A glutamate sits on a strand of the target, an ABM domain-containing protein, offering a hydrogen-bond partner among the hydrophobic side chains of the site. The binder is a nanobody.

Target sequence: MIIVAGHLLVDRHARAGYLDGCRAVVEQARAAEGCLDFAISPDLLDDGRINVYERWRDADSLHAFRGSGPSDEQSGEIASADVREFDTDAGRPAGG

Starting nanobody: QGQLVESGGGLVQPGGSLRLSCADAGSLDYYGSYAWYRQAPGKERELVARIAAYNRKSYADFVKGRFTISRDNAKSTLYLQMNSLKPEDTAMYYCARLVGEEGKYYAYWGQGTRVTVSA

Modelled complex:
Amino acid sequence: MIIVAGHLLVDRHARAGYLDGCRAVVEQARAAEGCLDFAISPDLLDDGRINVYERWRDADSLHAFRGSGPSDEQSGEIASADVREFDTDAGRPAGG
Amino acid sequence: QGQLVESGGGLVQPGGSLRLSCADAGSLDYYGSYAWYRQAPGKERELVARIAAYNRKSYADFVKGRFTISRDNAKSTLYLQMNSLKPEDTAMYYCARLVGEEGKYYAYWGQGTRVTVSA
């Protein structure tokens, strides 16, 4: 199982437009074979930050999405990204 | 962080096509931002096309519909497909990796590839 998690940084005035254009990406990813979870979200405190969370059954599923994923035009600037992949087992429900 | 190396430029007639390539000696970051810029003699460098996380793309108004930016992460290569070329597209074309913080960004530039469109 692969978890992909981290963040993107954009100009704070461009974040809303970038997120709006990501609606199709989230819809297509959540329908993709092997996608277990997928979210792109504005950060609560930093208005130029976008948080990314993906969970994929295996590397093949992830790479198939990245290679054949939709390419929609959008406006907005992405200045940087800090997103990592983690090989994991299925994990367990968090206590509490 | 590799070096960016452009190729695929050349001399072409108006209406023709070229595909520019930009190889990243390291590897392309699927979540990173990359761009093509151009600079004609005596002019400022201007944005042509950008690609960002999830293959989100944007284009300058003057090239929209004629050029397509793409990347192949397996081959670590960024592309610019240029169709319906016009003499005003003559320029040095550069690829760049965009990195930023707090509303500013910095570009890591390649050396450029020349495109000349003339009869």

Every structure here is predicted, and the binding outcomes are computed from those structures rather than measured. Residues are numbered sequentially along each chain, not by an antibody scheme.

At the start, binder Tyr31 in CDR1 and Tyr54 in CDR2 both hydrogen-bond to that glutamate, target Glu54. Each design modifies the best design so far, and substitutions carry forward only where stated.

## Design 1

What do Tyr30 to Leu and Arg56 to Gln mean for target engagement?

Result: Much weaker predicted engagement. Originally, Tyr30 in CDR1 rests against target Arg66, and Arg56 in CDR2 against target Tyr18, Gly21 and Gln74. Shorter side chains may lose that reach, but the variant cannot be placed reliably.

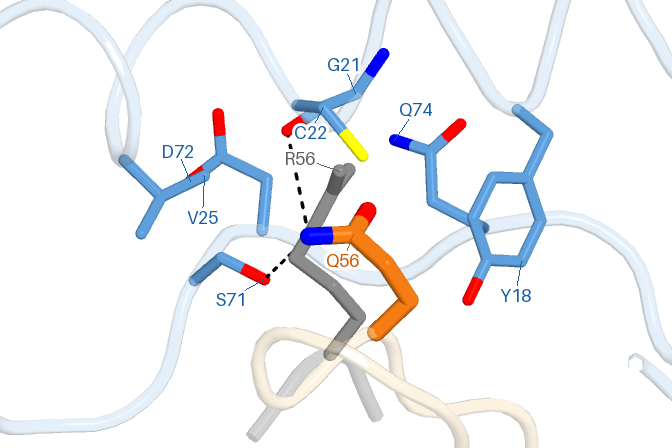
Arg56 to Gln, with the old side chain gray, the new one orange, and target residues including Tyr18, Gly21 and Gln74 blue. Only one of the repeated predictions is pictured each time, with dashes for its possible hydrogen bonds; only those that persist from model to model count as bonds in the text.

## Design 2

With Ala53 to Phe and Gly100 to Arg, would the complex be more or less stable?

Result: Less stable, by prediction. Ala53 in CDR2 touches target Leu8, and its backbone hydrogen-bonds to target Tyr18. The backbone of Gly100 in CDR3 bonds to target Ser80. Such close approaches may be easily disturbed, though no dependable structure shows how.

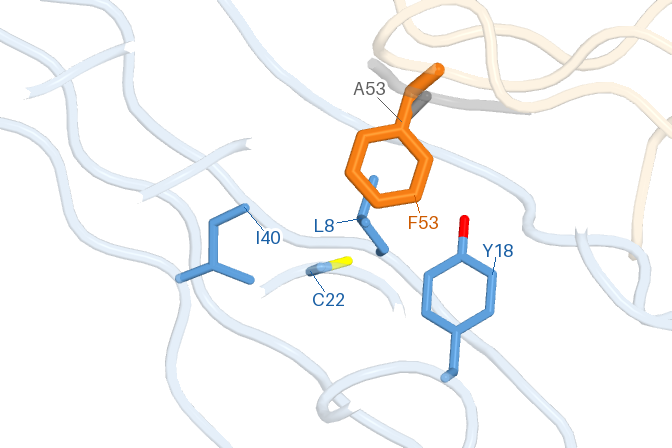
Ala53 to Phe, near target Leu8, Tyr18 and Ile40.

## Design 3

Is binding preserved, improved or reduced following Ala53 to Lys and Gly100 to Ser?

Result: Predicted binding is greatly reduced. The same backbone bonds are at stake, and the new geometry is uncertain. Lysine may bring unwelcome bulk and charge beside target Leu8, although serine could contribute.

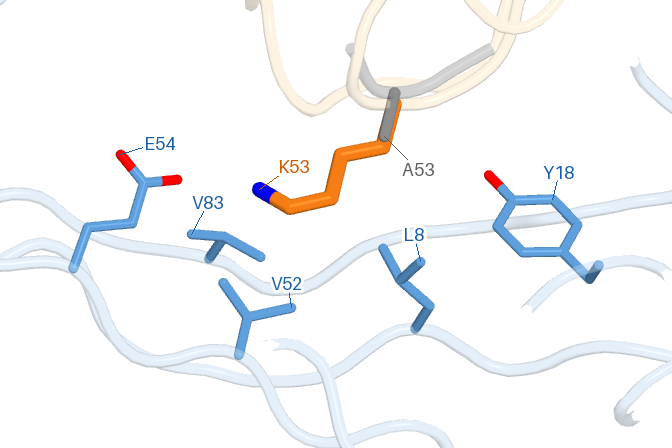
Ala53 to Lys, near target Leu8, Tyr18 and Val52.

## Design 4

Say the binder receives Ala52 to Thr and Arg56 to Leu. Gain, loss or no real change?

Result: No real change is predicted. In CDR2, Ala52 only grazes target Tyr18, whereas Thr52 meets target Ile78. Leu56 keeps target Gln74 and trades Tyr18 and Gly21 for Val25. Binder Arg50 and Ala53 lose hydrogen bonds, perhaps offsetting the new packing. Neither substitution is kept.

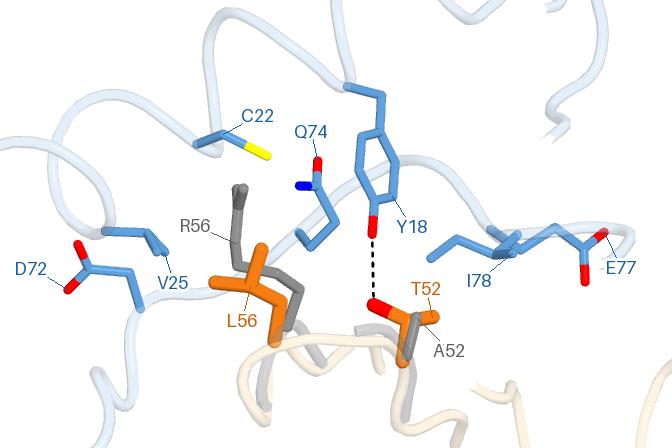
Ala52 to Thr and Arg56 to Leu, with target Val25, Gln74 and Ile78.

## Design 5

How does engagement respond to Tyr54 to Val and Lys57 to Ser?

Result: It is expected to weaken sharply. Binder Tyr54 lies against target Val25, Phe38 and Ile40 while bonding to Glu54. Valine has neither the reach nor the hydroxyl. Binder Lys57 bonds to target Gln74 through backbone atoms, which serine retains, so valine is the likelier cause, though no reliable structure confirms it.

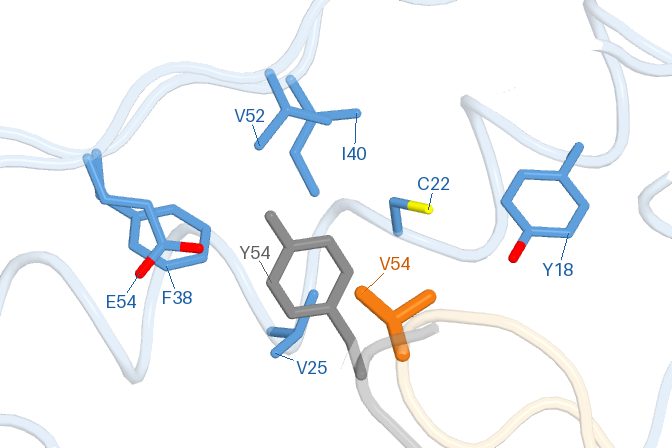
Tyr54 to Val, among target Val25, Phe38, Ile40 and Glu54.

## Design 6

Would Arg56 to Tyr and Leu98 to Arg make the complex more or less stable?

Result: Less stable, as modelled. Arg56's packing around target Tyr18 is at risk, and CDR3 gains a charge where Leu98 brushes target Ile78 and Ala79. Without a trustworthy placement, the cause stays open.

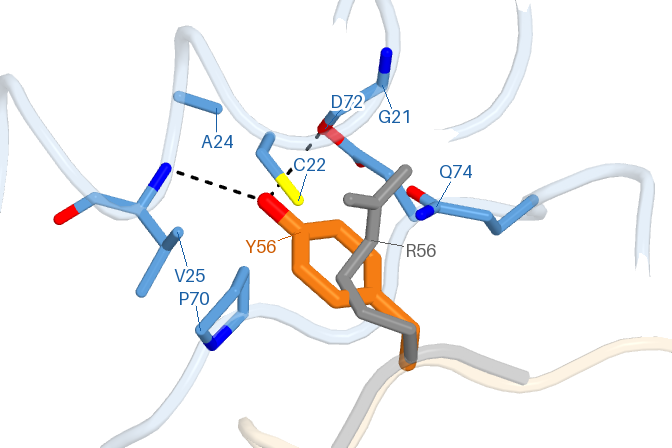
Arg56 to Tyr, beside target Gly21, Val25 and Gln74.

## Design 7

Do Tyr31 to His and Ala52 to Ser preserve, improve or reduce binding?

Result: Computed binding is reduced. His31 retains target Glu54 and Val83 and picks up Leu8, but loses tyrosine's contacts with Val4 and Arg66. Ser52 adds a hydrogen bond to target Tyr18, apparently too little to compensate for the smaller ring.

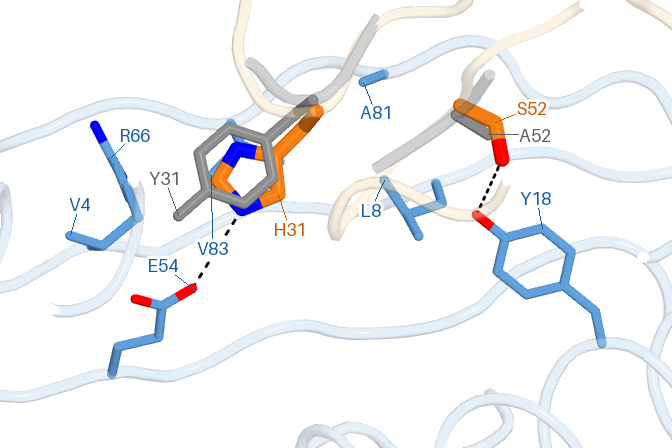
Tyr31 to His and Ala52 to Ser, with target Tyr18, Glu54 and Arg66.

## Design 8

Suppose we introduce Tyr31 to Asn and Gly103 to Tyr. Gain, loss or no real change?

Result: A large predicted loss. Asparagine probably cannot span target Val4, Arg66 and Val83 as tyrosine does. Gly103 in CDR3 has no consistent contact, but replacing it could alter the loop. The variant's arrangement is unresolved.

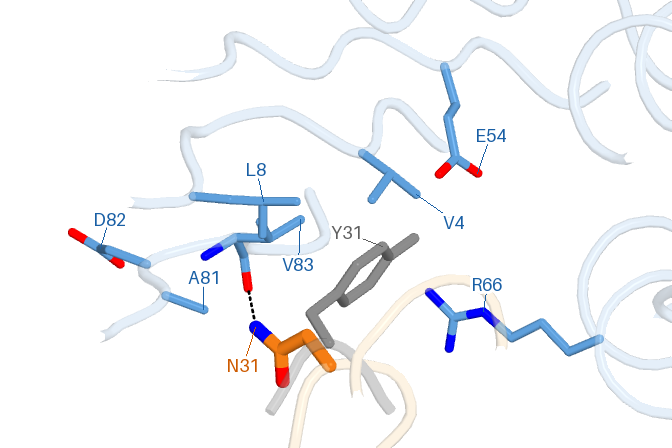
Tyr31 to Asn, near target Val4, Glu54, Arg66 and Val83.

## Design 9

What happens to engagement with Tyr31 to His and Tyr54 to Phe?

Result: It is predicted to be far weaker. Both binder partners of target Glu54 change, and phenylalanine cannot donate a side-chain hydrogen bond. His31 accompanies a milder loss in Design 7, suggesting the Tyr54 hydroxyl matters, but that design also has Ser52, and this one lacks a credible structure.

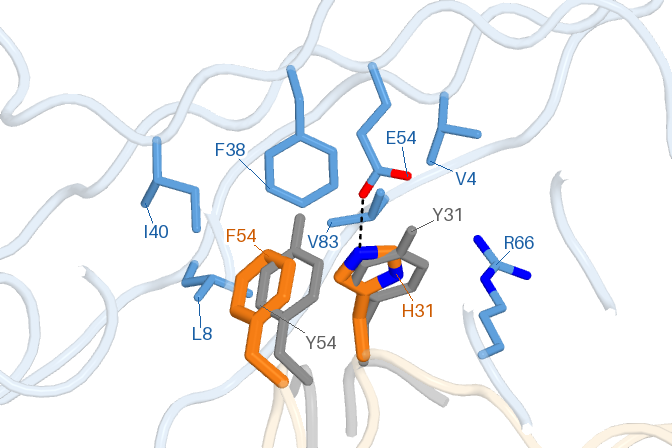
Tyr31 to His and Tyr54 to Phe, with target Phe38, Glu54 and Arg66.

## Design 10

If Tyr54 to Trp and Glu101 to Leu go in, is the complex more or less stable?

Result: More stable, by prediction. Trp54 keeps tyrosine's contacts, including the bond to target Glu54, and also reaches target Leu8 and Val52. Its larger ring plausibly fills the hydrophobic pocket better while still offering a donor. Leu101 in CDR3 only skims target Ala79, where glutamate has no steady partner.

The binder shifts: its Tyr31 gives up target Val4 and bonds to Glu54 and Arg66 for packing against Leu8 and Ala81, and its Ser33 bonds to target Glu77. Both substitutions carry forward.

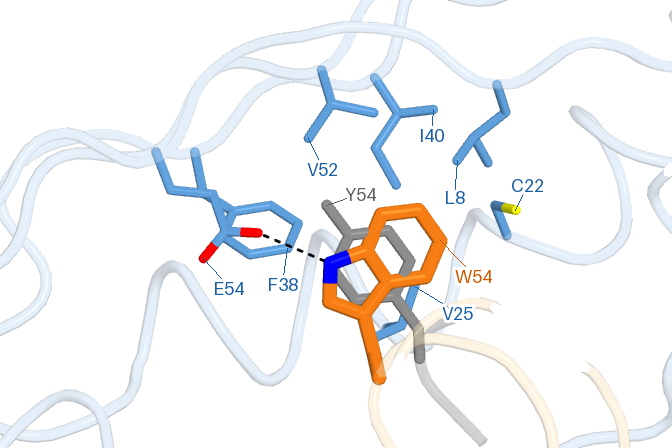
Tyr54 to Trp, among target Leu8, Phe38, Val52 and Glu54.

## Design 11

Is binding preserved, improved or reduced after Gly32 to Leu and Arg56 to Phe?

Result: Predicted binding improves. Leu32 in CDR1 packs against target Ile78, which glycine hardly reaches. Phe56 forfeits arginine's hydrogen bonds to target Tyr18 and Gly21, keeps Val25, and lies along the target loop at Pro70, Asp72, Glu73 and Gln74. Binder Arg50 gains target Gln74 and Ser75, while binder Lys57 and Tyr105 lose contacts. Added packing seems to outweigh the losses, and both substitutions are kept.

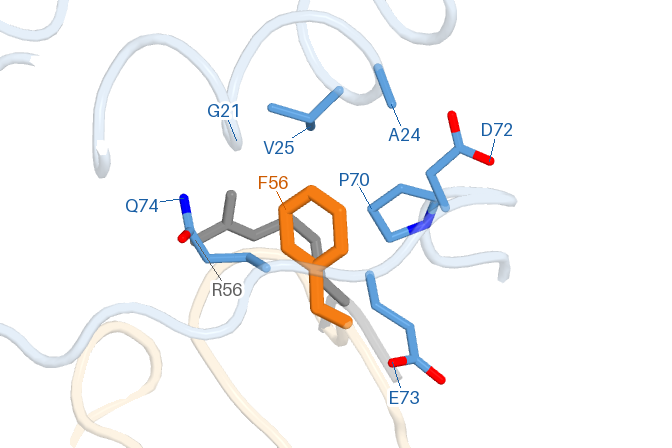
Arg56 to Phe, beside target Val25, Pro70 and Gln74.

## Design 12

Take Trp54 to Phe and Phe56 to Tyr. Gain, loss or no real change?

Result: A large computed loss. Phe54 still touches target Val25, Phe38 and Ile40 but not Leu8 or Val52. Tyr56 bonds to the target backbone at Gly21 and Val25 but leaves Asp72 and Glu73. An underfilled pocket and reduced loop packing may both contribute.

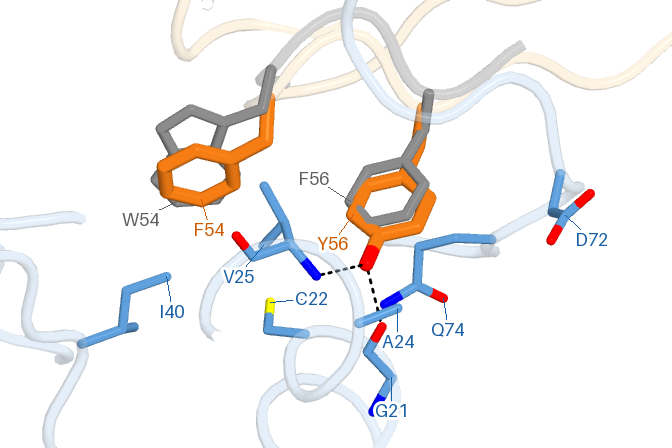
Trp54 to Phe and Phe56 to Tyr, with target Gly21, Val25 and Ile40.

## Design 13

What consequence do Tyr31 to Arg and Ser33 to Tyr have for engagement?

Result: Much weaker engagement is expected. Arginine puts a charge where Tyr31 meets nonpolar target Leu8, Ala81 and Val83, and a bulky ring replaces the serine bonded to target Glu77. Either could be disruptive, but the variant's contacts are uncertain.

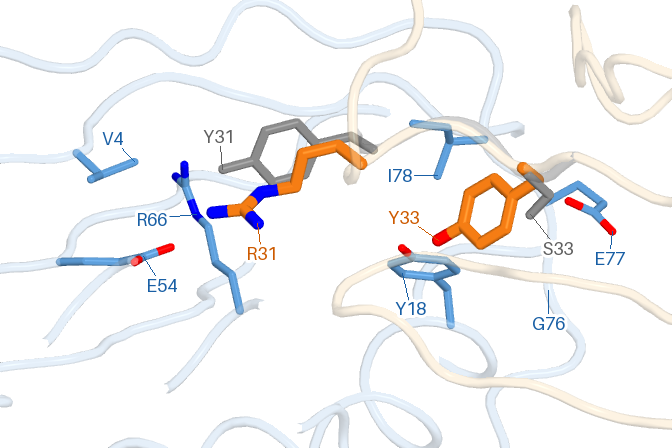
Tyr31 to Arg and Ser33 to Tyr, laid onto the earlier pose near target Glu54, Arg66 and Glu77.

## Design 14

Would the complex be more or less stable with Glu102 to Gly and Tyr105 to Thr?

Result: More stable, as modelled. Before and after, CDR3 position 102 grazes target Asp11 and position 105 rests on target Glu77, so contacts do not explain the gain. Removing a negative charge near Asp11 may ease repulsion. Both substitutions join the best design so far.

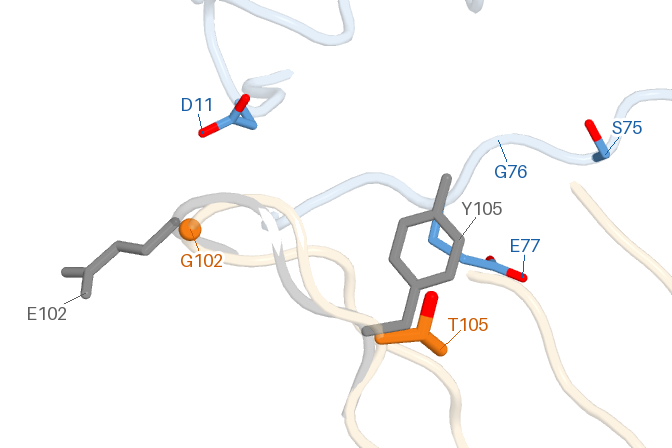
Glu102 to Gly and Tyr105 to Thr, near target Asp11 and Glu77.

## Design 15

Following Arg50 to Ser and Gly100 to Tyr, is binding preserved, improved or reduced?

Result: Reduced, in the prediction. Ser50 in CDR2 loses arginine's salt bridge to target Glu77 and its hold on Gln74, Ser75 and Gly76. Tyr100 adds contacts with target Val10, Asp11 and Ser80, but the binder shifts, and its Leu32 and Ser33 release target Ile78 and Glu77. Losing that loop probably costs more than tyrosine supplies.

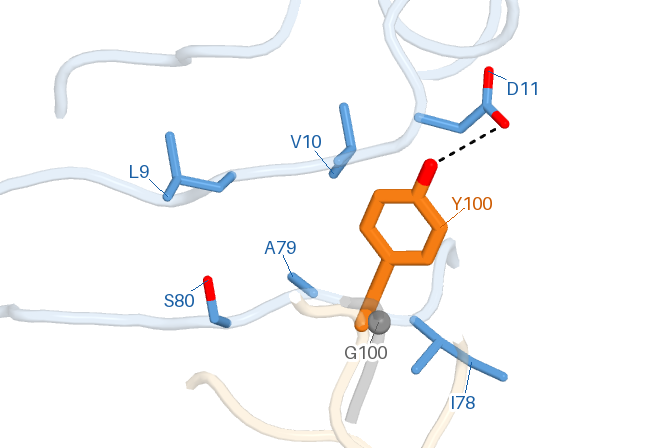
Gly100 to Tyr near target Val10, Asp11 and Ala79, with the old binder laid onto the new pose.

## Design 16

Say we make Leu32 to Trp and Ser33 to Met. Gain, loss or no real change?

Result: A large loss is predicted. Trp32 meets target Ala81 instead of Ile78, and Met33 takes over Ile78 without serine's bond to target Glu77. The binder moves, and its Arg50 loses the bond to target Gln74. Together, the larger residues may pry CDR1 out of place.

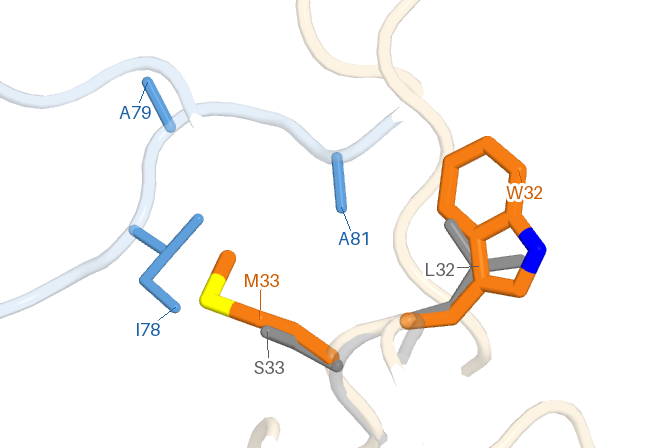
Leu32 to Trp and Ser33 to Met near target Ile78 and Ala81, with the old binder laid onto the new pose.

## Design 17

How do Trp54 to Lys and Val99 to Met affect engagement?

Result: Predicted engagement is far weaker. Lysine could in principle pair with target Glu54, but would replace a broad ring with a charged chain in hydrophobic surroundings. Met99 may also disturb valine's CDR3 contact with target Ala79. No convincing structure separates these possibilities.

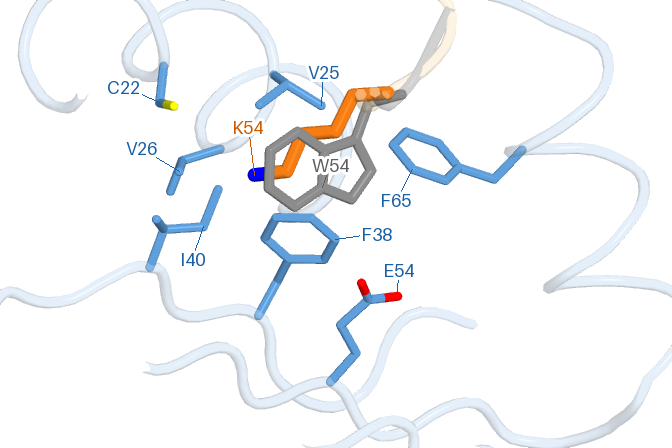
Trp54 to Lys, laid onto the earlier pose among target Val25, Phe38 and Glu54.

## What the target wants

Design 14 is the best overall, with predicted binding far better than the start's.

Final sequence: QGQLVESGGGLVQPGGSLRLSCADAGSLDYYLSYAWYRQAPGKERELVARIAAWNFKSYADFVKGRFTISRDNAKSTLYLQMNSLKPEDTAMYYCARLVGLGGKTYAYWGQGTRVTVSA

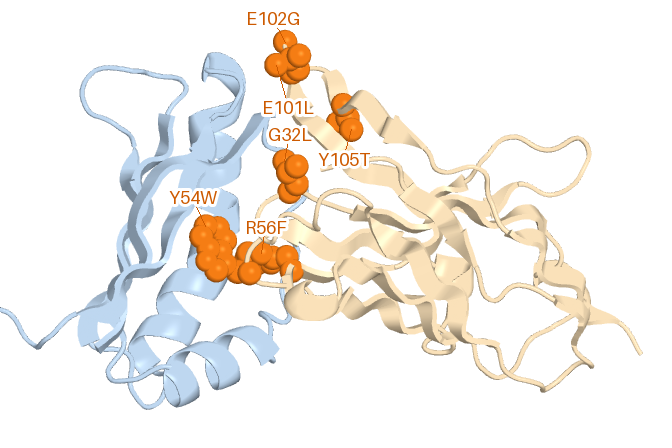
The final complex, with the target pale blue, the binder pale orange, and side chains that differ from the start as orange spheres.

Substitutions come in pairs, so individual preferences are inferred. The predictions favor a large aromatic with a hydrogen-bond donor at binder position 54, where tryptophan fills the pocket beside target Glu54. Around it they favor packing: binder Tyr31 on target Leu8, Ala81 and Val83, Leu32 on target Ile78, and Phe56 on target Val25 and the Pro70 loop. Binder Arg50 and Ser33 supply polar partners for target Glu77, and small, neutral residues suit CDR3 positions 102 and 105.

The predictions disfavor shrinking or charging binder positions 31 and 54, enlarging Ala53 or Ser33, and giving up Arg50, even when new contacts appear elsewhere.